The target is the Jg15713 protein from Ditrysia: MESDAVETKQVADLAAISVQSRLLPFWRQVPRAWFVQFEAVVDPLKTSDDQKFRYVLQKLEPSDLQHVTDLLYDTPATDKYATIKRRPIKGGV

The starting antibody Fv, with heavy (HC) and light (LC) chains each numbered sequentially, is: VH: EVQLQESGAELMKPGASVKISCKATGYTYKGDIAEWIKQRPGHSLEWIGEIFPYLGVTYYNEKVKGKVTFTADASSNTAYMQLSSLTSEDSAVYYCAREIYDSVYWGQGTTLTVSS VL: DIELTQSPATLSVTPGDSVSLSCRASQSVYSRLHWYQQKSHESPRLLIKYATTLESGIPSRFSGSGSGTDFTLSINSVETEDFGVYFCQQFDRYPFTFGGGTKLDIK

Predicted structure:
């Protein structure tokens, strides 16, 4: 029982690390293109809304996070990924 | 500064094919997006589709399926749209547009005339 | 496909007037809507991005408001260079679509 639970957690941790290694850092110059490649990785894996939201946050640089700080403080109960995907990233020089 | 230059005006016969080019200068971002838009005289703008040159991914408006093919040459930062089996309904101005950050830049347009 | 309905089709004004142009979407596009200006014989020019953000280099007399299905482009104190056709475009889901346009004419 306890041994099976530990093994299950270890497998889940390794799977998460594998997905992370296949995800590219966020492309602030062309966010729409980044989301296309992101979804090509995560959608075949049936990744949950909540987990996709967390993956996006992990790939943002600190300067990009300023565009989504309200989502960090008041996270939607549902549609977290759809919400952050639709958030405009104010770019340019 | 970002500049987009499209190929020049084309006069074509029905049934022919044409390839319109769109060269971008003033930036070299790997993830840029090239979009194509049609405008017939007296009509609104019609989105034809887009290509993600770095990813090699294309999306087409269902209404142009089988009519249009997108390609790109990353080394020259040039996007292409080929229209096949031309009819008079294809006579229009064709714009390319490039999305960089949250901004969109437009070419000058390519006038295509298909005459019998 | 998401239909964008622009009204009015034509708006005749005197320079100095303030105007509002409407764009209504058949389904929510959230804030994923751009406004463009097209003058005679020219390419479209981006004015307002993501419904409310003024594009760099566009005069501050232009502003955008709205989200979801109802969007407004406002021009405070129209200038002669503002006459032309204005289009809204949604980019929330494929295929991307444009409105039919509002022509801003001199009275």
């Amino acid at each position: 029982m306890e041994s099976d639970a530990v093994e299950t957690k270890q497998v889940a941790d390794l799977a998460a690390i594998s997905v992370q290694s296949r995800l590219l850092p966020f492309w602030r110059q062309v966010p729409r293109a980044w989301f296309v490649q992101f979804e090509a990785v995560v959608d075949p894996l049936k990744t949950s809304d909540d987990q996709k939201f967390r993956y996006v946050l992990q790939k943002l640089e600190p300067s990009d996070l300023q565009h989504v700080t309200d989502l960090l403080y008041d996270t939607p109960a549902t549609d977290k990924y759809a919400t952050i995907k639709r958030r405009p990233i104010k770019g340019g020089v | 500064e970002v500049q987009l230059q499209e190929s020049g005006a084309e006069l074509m016969k029905p049934g022919a094919s044409v390839k319109i080019s769109c060269k971008a200068t003033g930036y070299t971002y790997k993830g840029d997006i090239a979009e194509w838009i049609k405008q017939r005289p007296g009509h609104s703008l019609e989105w034809i589709g887009e290509i993600f040159p770095y990813l090699g991914v294309t999306y087409y408006n269902e209404k142009v399926k089988g009519k249009v093919t997108f390609t790109a040459d990353a080394s020259s930062n040039t996007a292409y749209m080929q229209l096949s089996s031309l009819t008079s309904e294809d006579s229009a101005v064709y714009y390319c547009a490039r999305e960089i950050y949250d901004s969109v830049y437009w070419g000058q347009g390519t006038t295509l005339t298909v005459s019998s | 496909d998401i239909e964008l309905t622009q009204s009015p089709a034509t708006l005749s004004v005197t320079p100095g007037d303030s105007v509002s142009l409407s764009c209504r979407a058949s389904q929510s596009v959230y804030s994923r809507l751009h406004w463009y200006q097209q003058k005679s014989h020219e390419s479209p020019r981006l004015l307002i991005k993501y419904a409310t953000t003024l594009e760099s280099g566009i005069p501050s007399r232009f502003s955008g408001s709205g989200s979801g299905t109802d969007f407004t482009l406002s021009i405070n104190s129209v200038e002669t260079e503002d006459f032309g056709v204005y289009f809204c475009q949604q980019f929330d889901r494929y295929p991307f679509t444009f409105g039919g346009g509002t022509k801003l004419d001199i009275k």

All structures and binding effects here are model predictions, so experiments might show something different.

Problem: What does HC E99F do in CDR-H3?

Solution: Predicted affinity falls sharply. The glutamate packs against target R32 and forms a salt bridge with it, while the phenylalanine variant cannot be placed reliably on the target. Losing a charge partner for that arginine is the likely cause.

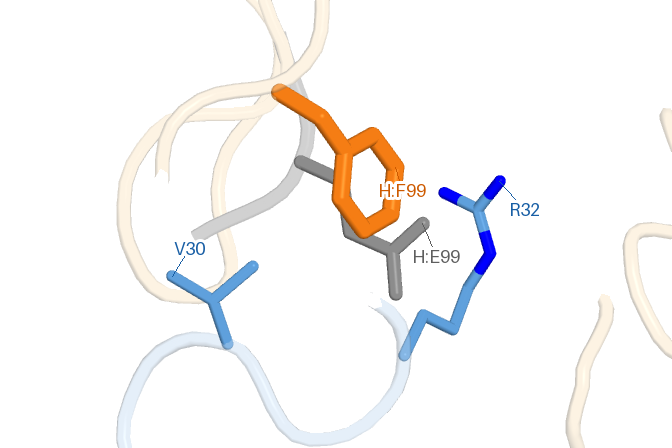
HC E99F near target V30 and R32, with the old side chain gray, the new one orange and target residues blue. Only one of the repeated predictions is pictured each time, with dashes for its possible hydrogen bonds; only those that persist from model to model count as bonds in the text.

Problem: How does HC Y54F, which removes a hydroxyl in CDR-H2, fare?

Solution: Predicted affinity holds steady, and the starting design remains the current lead. Either ring rests against target W27, suggesting that the hydroxyl adds little. HC Y29 also picks up target V30, with no clear benefit.

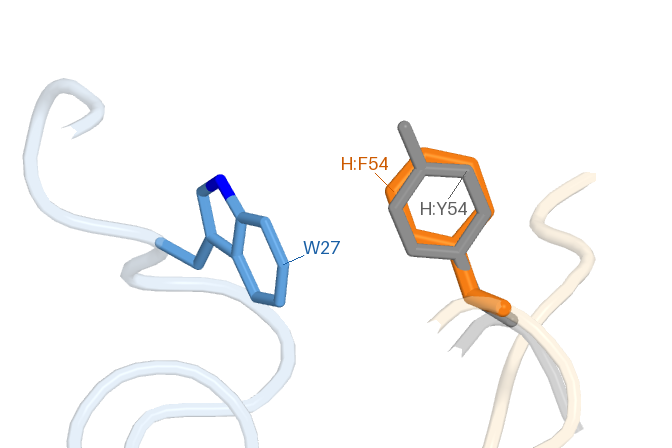
HC Y54F beside target W27.

Problem: What happens with HC I33L in CDR-H1?

Solution: Predicted affinity rises, making this the current lead. Leucine keeps isoleucine's contacts with target R32 and A33 but drops V30, and HC L55 leaves target W27. Meanwhile, LC Y94 gains a hydrogen bond to target R32, and LC R93 moves away from the like charge of target R86. Shifting the side chain's branch point may let the surrounding polar groups settle more comfortably.

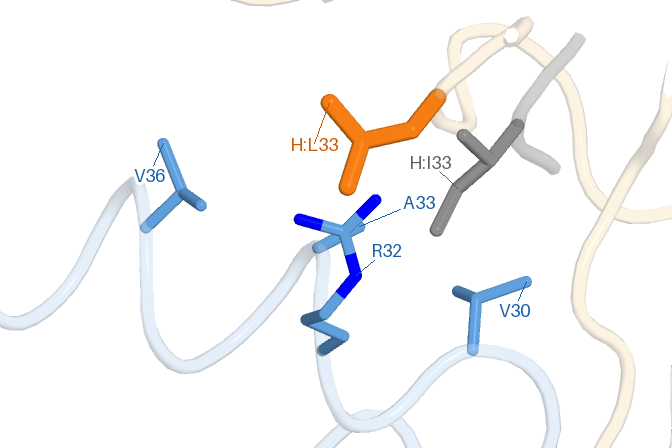
HC I33L among target V30, R32, A33 and V36.

Problem: LC R32, in CDR-L1, lies near another positive residue, target R86. What does LC R32Y do?

Solution: It brings a large fall in predicted affinity. Like the arginine, tyrosine lies against target R86 and hydrogen-bonds to its backbone, now without the repulsion, so local contacts do not explain the result. Packing lost elsewhere, at target W27, R28 and P88, may point to a wider disturbance.

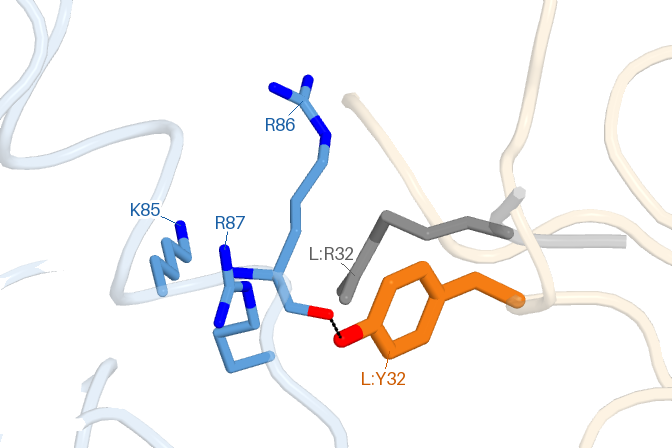
LC R32Y with target K85, R86 and R87.

Problem: What comes of changing two CDR-H2 neighbours with HC Y54H/L55Y?

Solution: Predicted affinity falls steeply. In the current lead, HC Y54 touches target L24 and W27, and HC L55 touches target Q37. The variant has no dependable binding pose. A more polar ring beside a bulkier side chain may fit this patch poorly, though neither swap is tested alone.

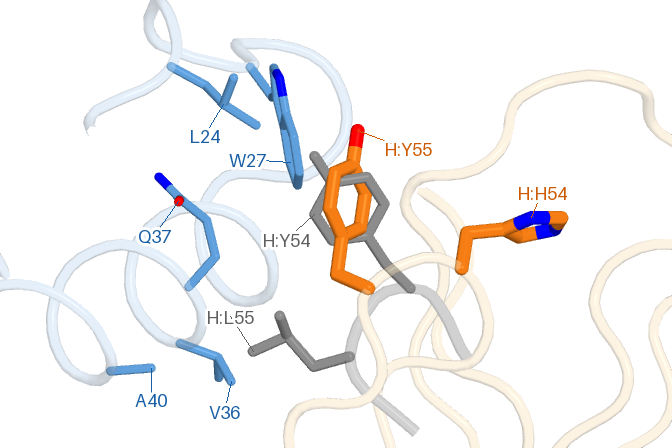
HC Y54H/L55Y near target L24, W27, V36 and Q37.

Problem: How does the pair HC Y29H/L55I, spanning CDR-H1 and CDR-H2, compare?

Solution: Predicted affinity rises, and both swaps join the current lead. Histidine keeps tyrosine's contacts with target W27 and V30 and adds Q29, while isoleucine reaches target V36 as well as Q37. HC Y27 also meets target Q29, although HC L33 loses target R32. Broader packing plausibly helps, but the credit cannot be divided between the swaps.

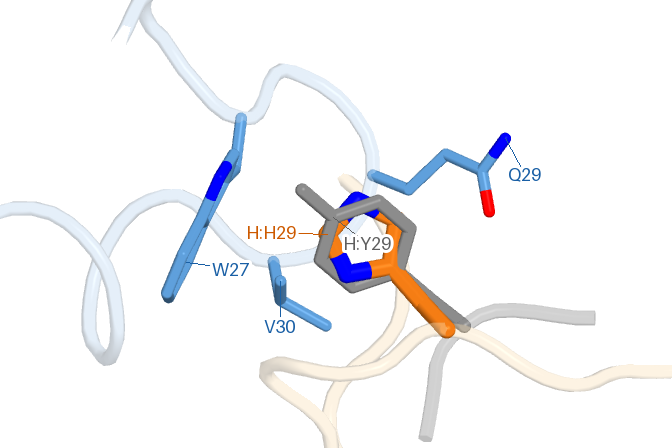
HC Y29H with target W27, Q29 and V30.

Problem: What if LC R32G/D92S removes two charges facing target R86?

Solution: Predicted affinity falls a long way. Glycine hardly reaches target R86, and serine in CDR-L3 replaces a salt bridge to it with a backbone hydrogen bond. LC Y30 finds target D79 and A82, but heavy-chain contacts with target W27, R28 and G91 disappear. Together, the swaps probably loosen the hold on target R86.

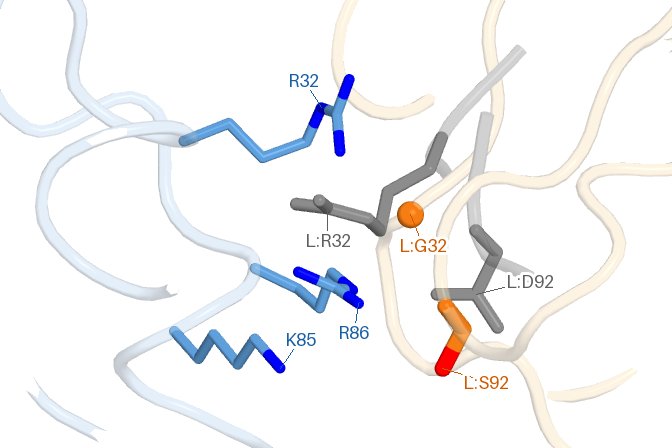
LC R32G/D92S with target R32, K85 and R86.

Problem: What is the effect of HC Y54E/E99R?

Solution: A steep fall in predicted affinity follows. HC E54 makes no lasting contact where tyrosine meets target W27, and HC R99 only grazes target V30, giving up the salt bridge to target R32. This fits the earlier hint that HC position 99 needs an acid, though either swap could contribute.

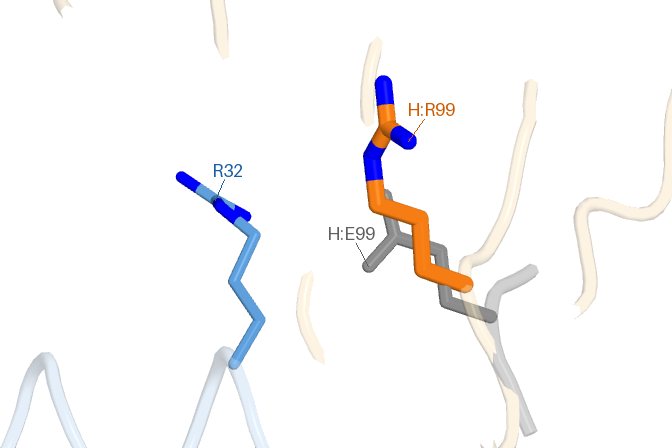
HC E99R beside target R32.

Problem: What does pairing HC D32I with LC Y30D do?

Solution: Predicted affinity falls sharply. HC position 32 only brushes target V30 with either side chain. LC D30 trades the ring's packing on target R86 for a salt bridge, and the binder shifts on the target. The new charge pair apparently cannot offset the other changes.

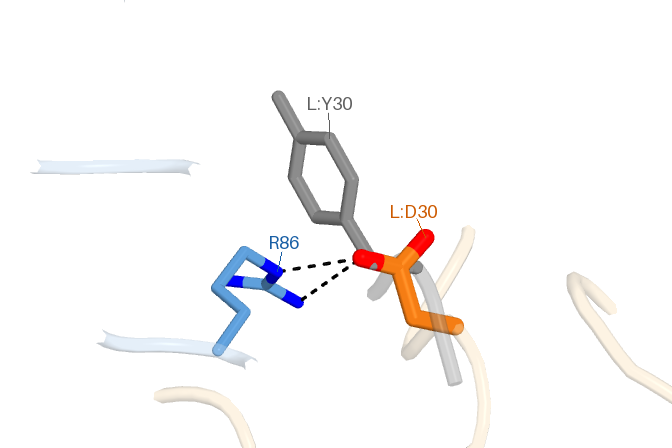
LC Y30D beside target R86.

Problem: How does CDR-H3 respond to HC D102P?

Solution: Predicted affinity falls. Aspartate lightly touches target I89, K90 and G91, whereas proline just skims target G92. Packing also disappears between HC E99 and target R32, HC Y101 and target R28, and LC Y50 and target P88. Proline's constrained backbone may distort the loop.

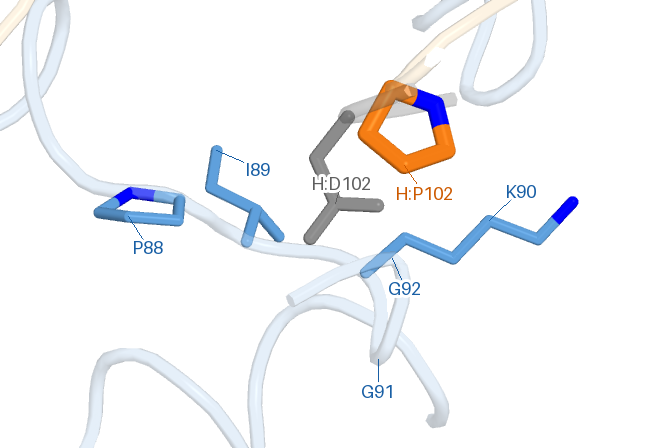
HC D102P along target residues P88 to G92.

Problem: What about LC Y30K/R32Q, which moves a positive charge along CDR-L1?

Solution: The fall in predicted affinity is large. Both original side chains lie against target R86, and without them no convincing pose emerges. Disrupted packing around that arginine is a plausible cause.

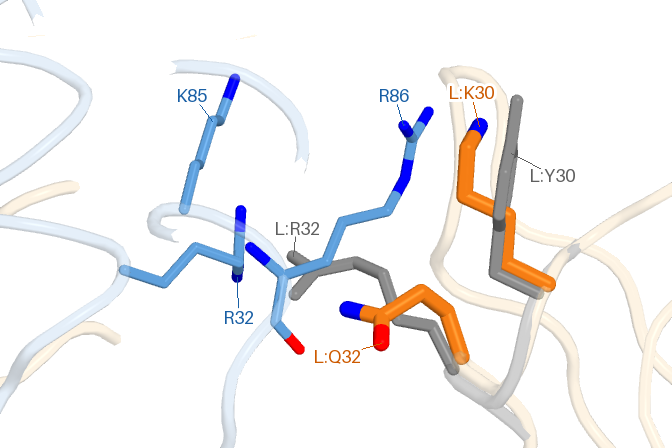
LC Y30K/R32Q laid onto the earlier design's pose, with target R32, K85 and R86.

Problem: What happens when HC D102N accompanies LC Y50D?

Solution: Predicted affinity rises, and the current lead takes on both swaps. The asparagine hydrogen-bonds to the backbone of target R28, makes a main-chain hydrogen bond with target Q29 and rests against target K90. In CDR-L2, the new aspartate keeps the contact with target P88 and adds a salt bridge to target K90. These polar links seem to outweigh some lost packing at target W27, R28 and Q29, but this trial cannot separate the two swaps.

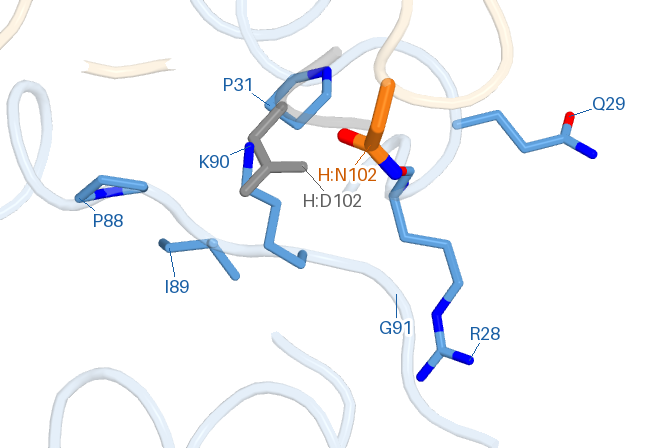
HC D102N with target R28, Q29 and K90.

Problem: How does HC V57P/Y59W fare in CDR-H2?

Solution: Predicted affinity falls steeply. In the current lead, HC V57 sits against target V36 and HC Y59 grazes it. The variant docks differently, with proline on target L72 and Y73, and tryptophan touching target F53 and L57 and hydrogen-bonding to T75. These contacts belong to another pose, so they are not simply additions to the existing interface.

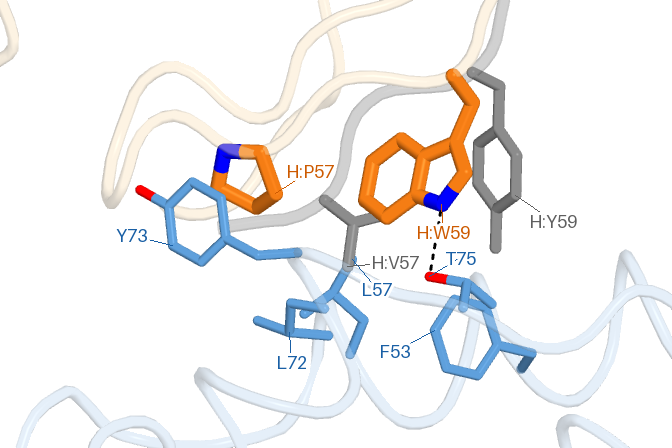
HC V57P/Y59W with the old binder laid onto the new pose, near target F53, L57, L72, Y73 and T75.

Problem: What follows from LC R32E/Y94P?

Solution: Predicted affinity falls sharply. Despite its complementary charge, glutamate scarcely meets target R86 and lacks the arginine's hydrogen bond to the backbone of target K85. Proline in CDR-L3 loses tyrosine's light contacts with target R32 and V36. Fit may matter more than charge at LC position 32, although the proline could also be responsible.

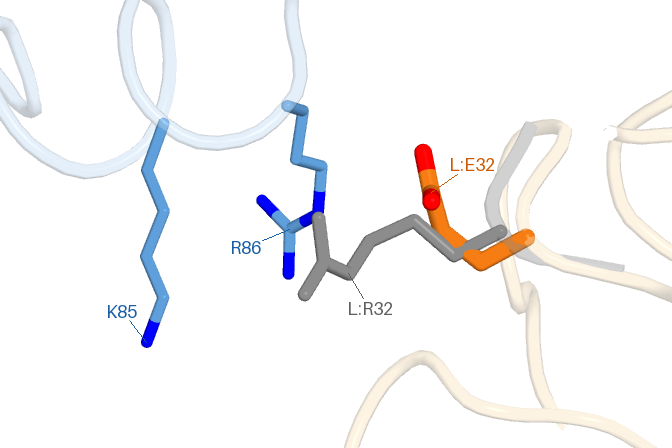
LC R32E with target K85 and R86.

Problem: What do two tyrosines, HC H29Y and LC R32Y, do together?

Solution: They produce a large fall in predicted affinity. HC Y29 retains target W27 and V30 and adds Q29. LC Y32 stays against target R86 but loses the hydrogen bond to target K85, and HC V57 leaves target V36. The light-chain swap is the stronger suspect, given its earlier result alone.

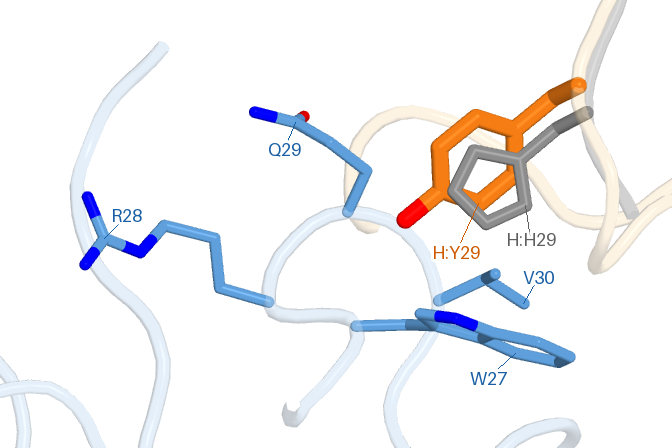
HC H29Y with target W27, R28, Q29 and V30.

Problem: What is the result of adding bulk with HC I100W and LC K49W?

Solution: Predicted affinity is essentially unchanged, and neither swap is kept. HC W100 covers target Q29 as well as V30, and LC W49, in the framework, reaches target K90 where lysine has no stable contact. However, HC N102 loses both hydrogen bonds, so gains and losses may cancel.

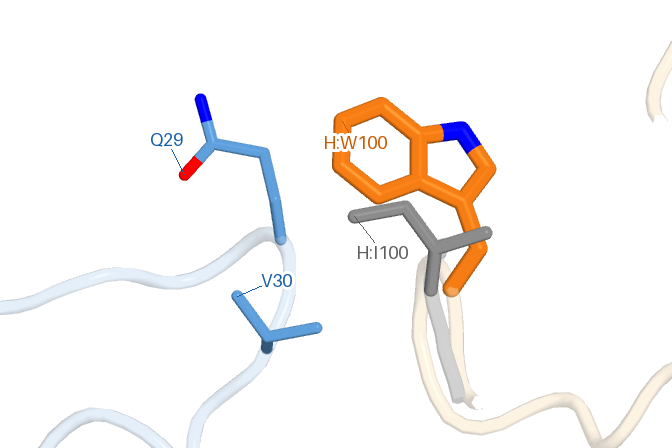
HC I100W beside target Q29 and V30.

Problem: What does LC Y30K do by itself?

Solution: Predicted affinity falls a long way. Lysine still lies against target R86, but the heavy chain loses contacts with target W27, V30 and V36. Since the variant with aspartate here also fares badly, the missing ring may matter more than the sign of the charge.

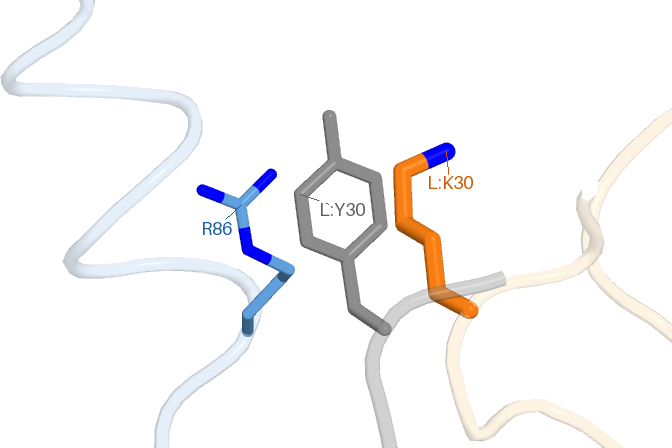
LC Y30K beside target R86.

Problem: What happens when HC N102D restores the original aspartate?

Solution: Predicted affinity stays level, and the current lead keeps asparagine. Aspartate gives up the hydrogen bonds to target R28 and Q29, but remains against target K90 and forms a salt bridge with it. This suggests that LC Y50D supplies most of the gain from the earlier pair.

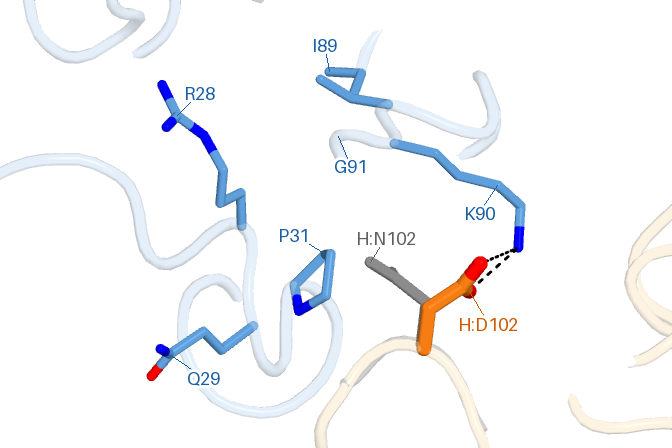
HC N102D with target R28, Q29 and K90.

The best design overall carries HC Y29H/I33L/L55I/D102N and LC Y50D. Its predicted affinity is far above that of the start, with moderate confidence in the modelled interface.

Its sequence is: VH: EVQLQESGAELMKPGASVKISCKATGYTHKGDLAEWIKQRPGHSLEWIGEIFPYIGVTYYNEKVKGKVTFTADASSNTAYMQLSSLTSEDSAVYYCAREIYNSVYWGQGTTLTVSS VL: DIELTQSPATLSVTPGDSVSLSCRASQSVYSRLHWYQQKSHESPRLLIKDATTLESGIPSRFSGSGSGTDFTLSINSVETEDFGVYFCQQFDRYPFTFGGGTKLDIK

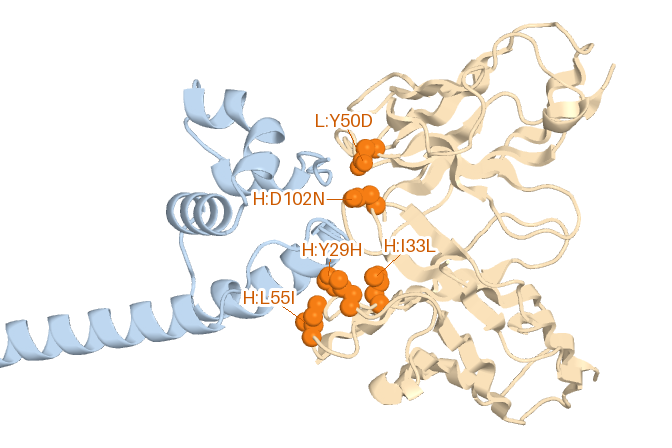
The whole final complex, with the target pale blue, the binder pale orange and side chains that differ from the start as orange spheres.

The predictions favor a binder that surrounds target R32 with acids, here HC E35, E50 and E99, with LC F96 packed alongside. Target R86 appears to need shape as well as charge: an aromatic ring at LC 30, arginine at LC 32 and an acid at LC 92. Another acid, at LC 50, suits target K90.

Across target W27 to Q37, the preferred heavy chain has leucine at 33 and histidine at 29 paired with isoleucine at 55, supported by packing from HC F52, V57, I100 and Y101. HC 54 accepts tyrosine or phenylalanine, and HC 102 asparagine or aspartate. The predictions argue against replacing HC E99, LC Y30 or LC R32, and against proline at HC 102. Prolines at HC 57 and LC 94 also look risky, though each is tested only alongside another swap.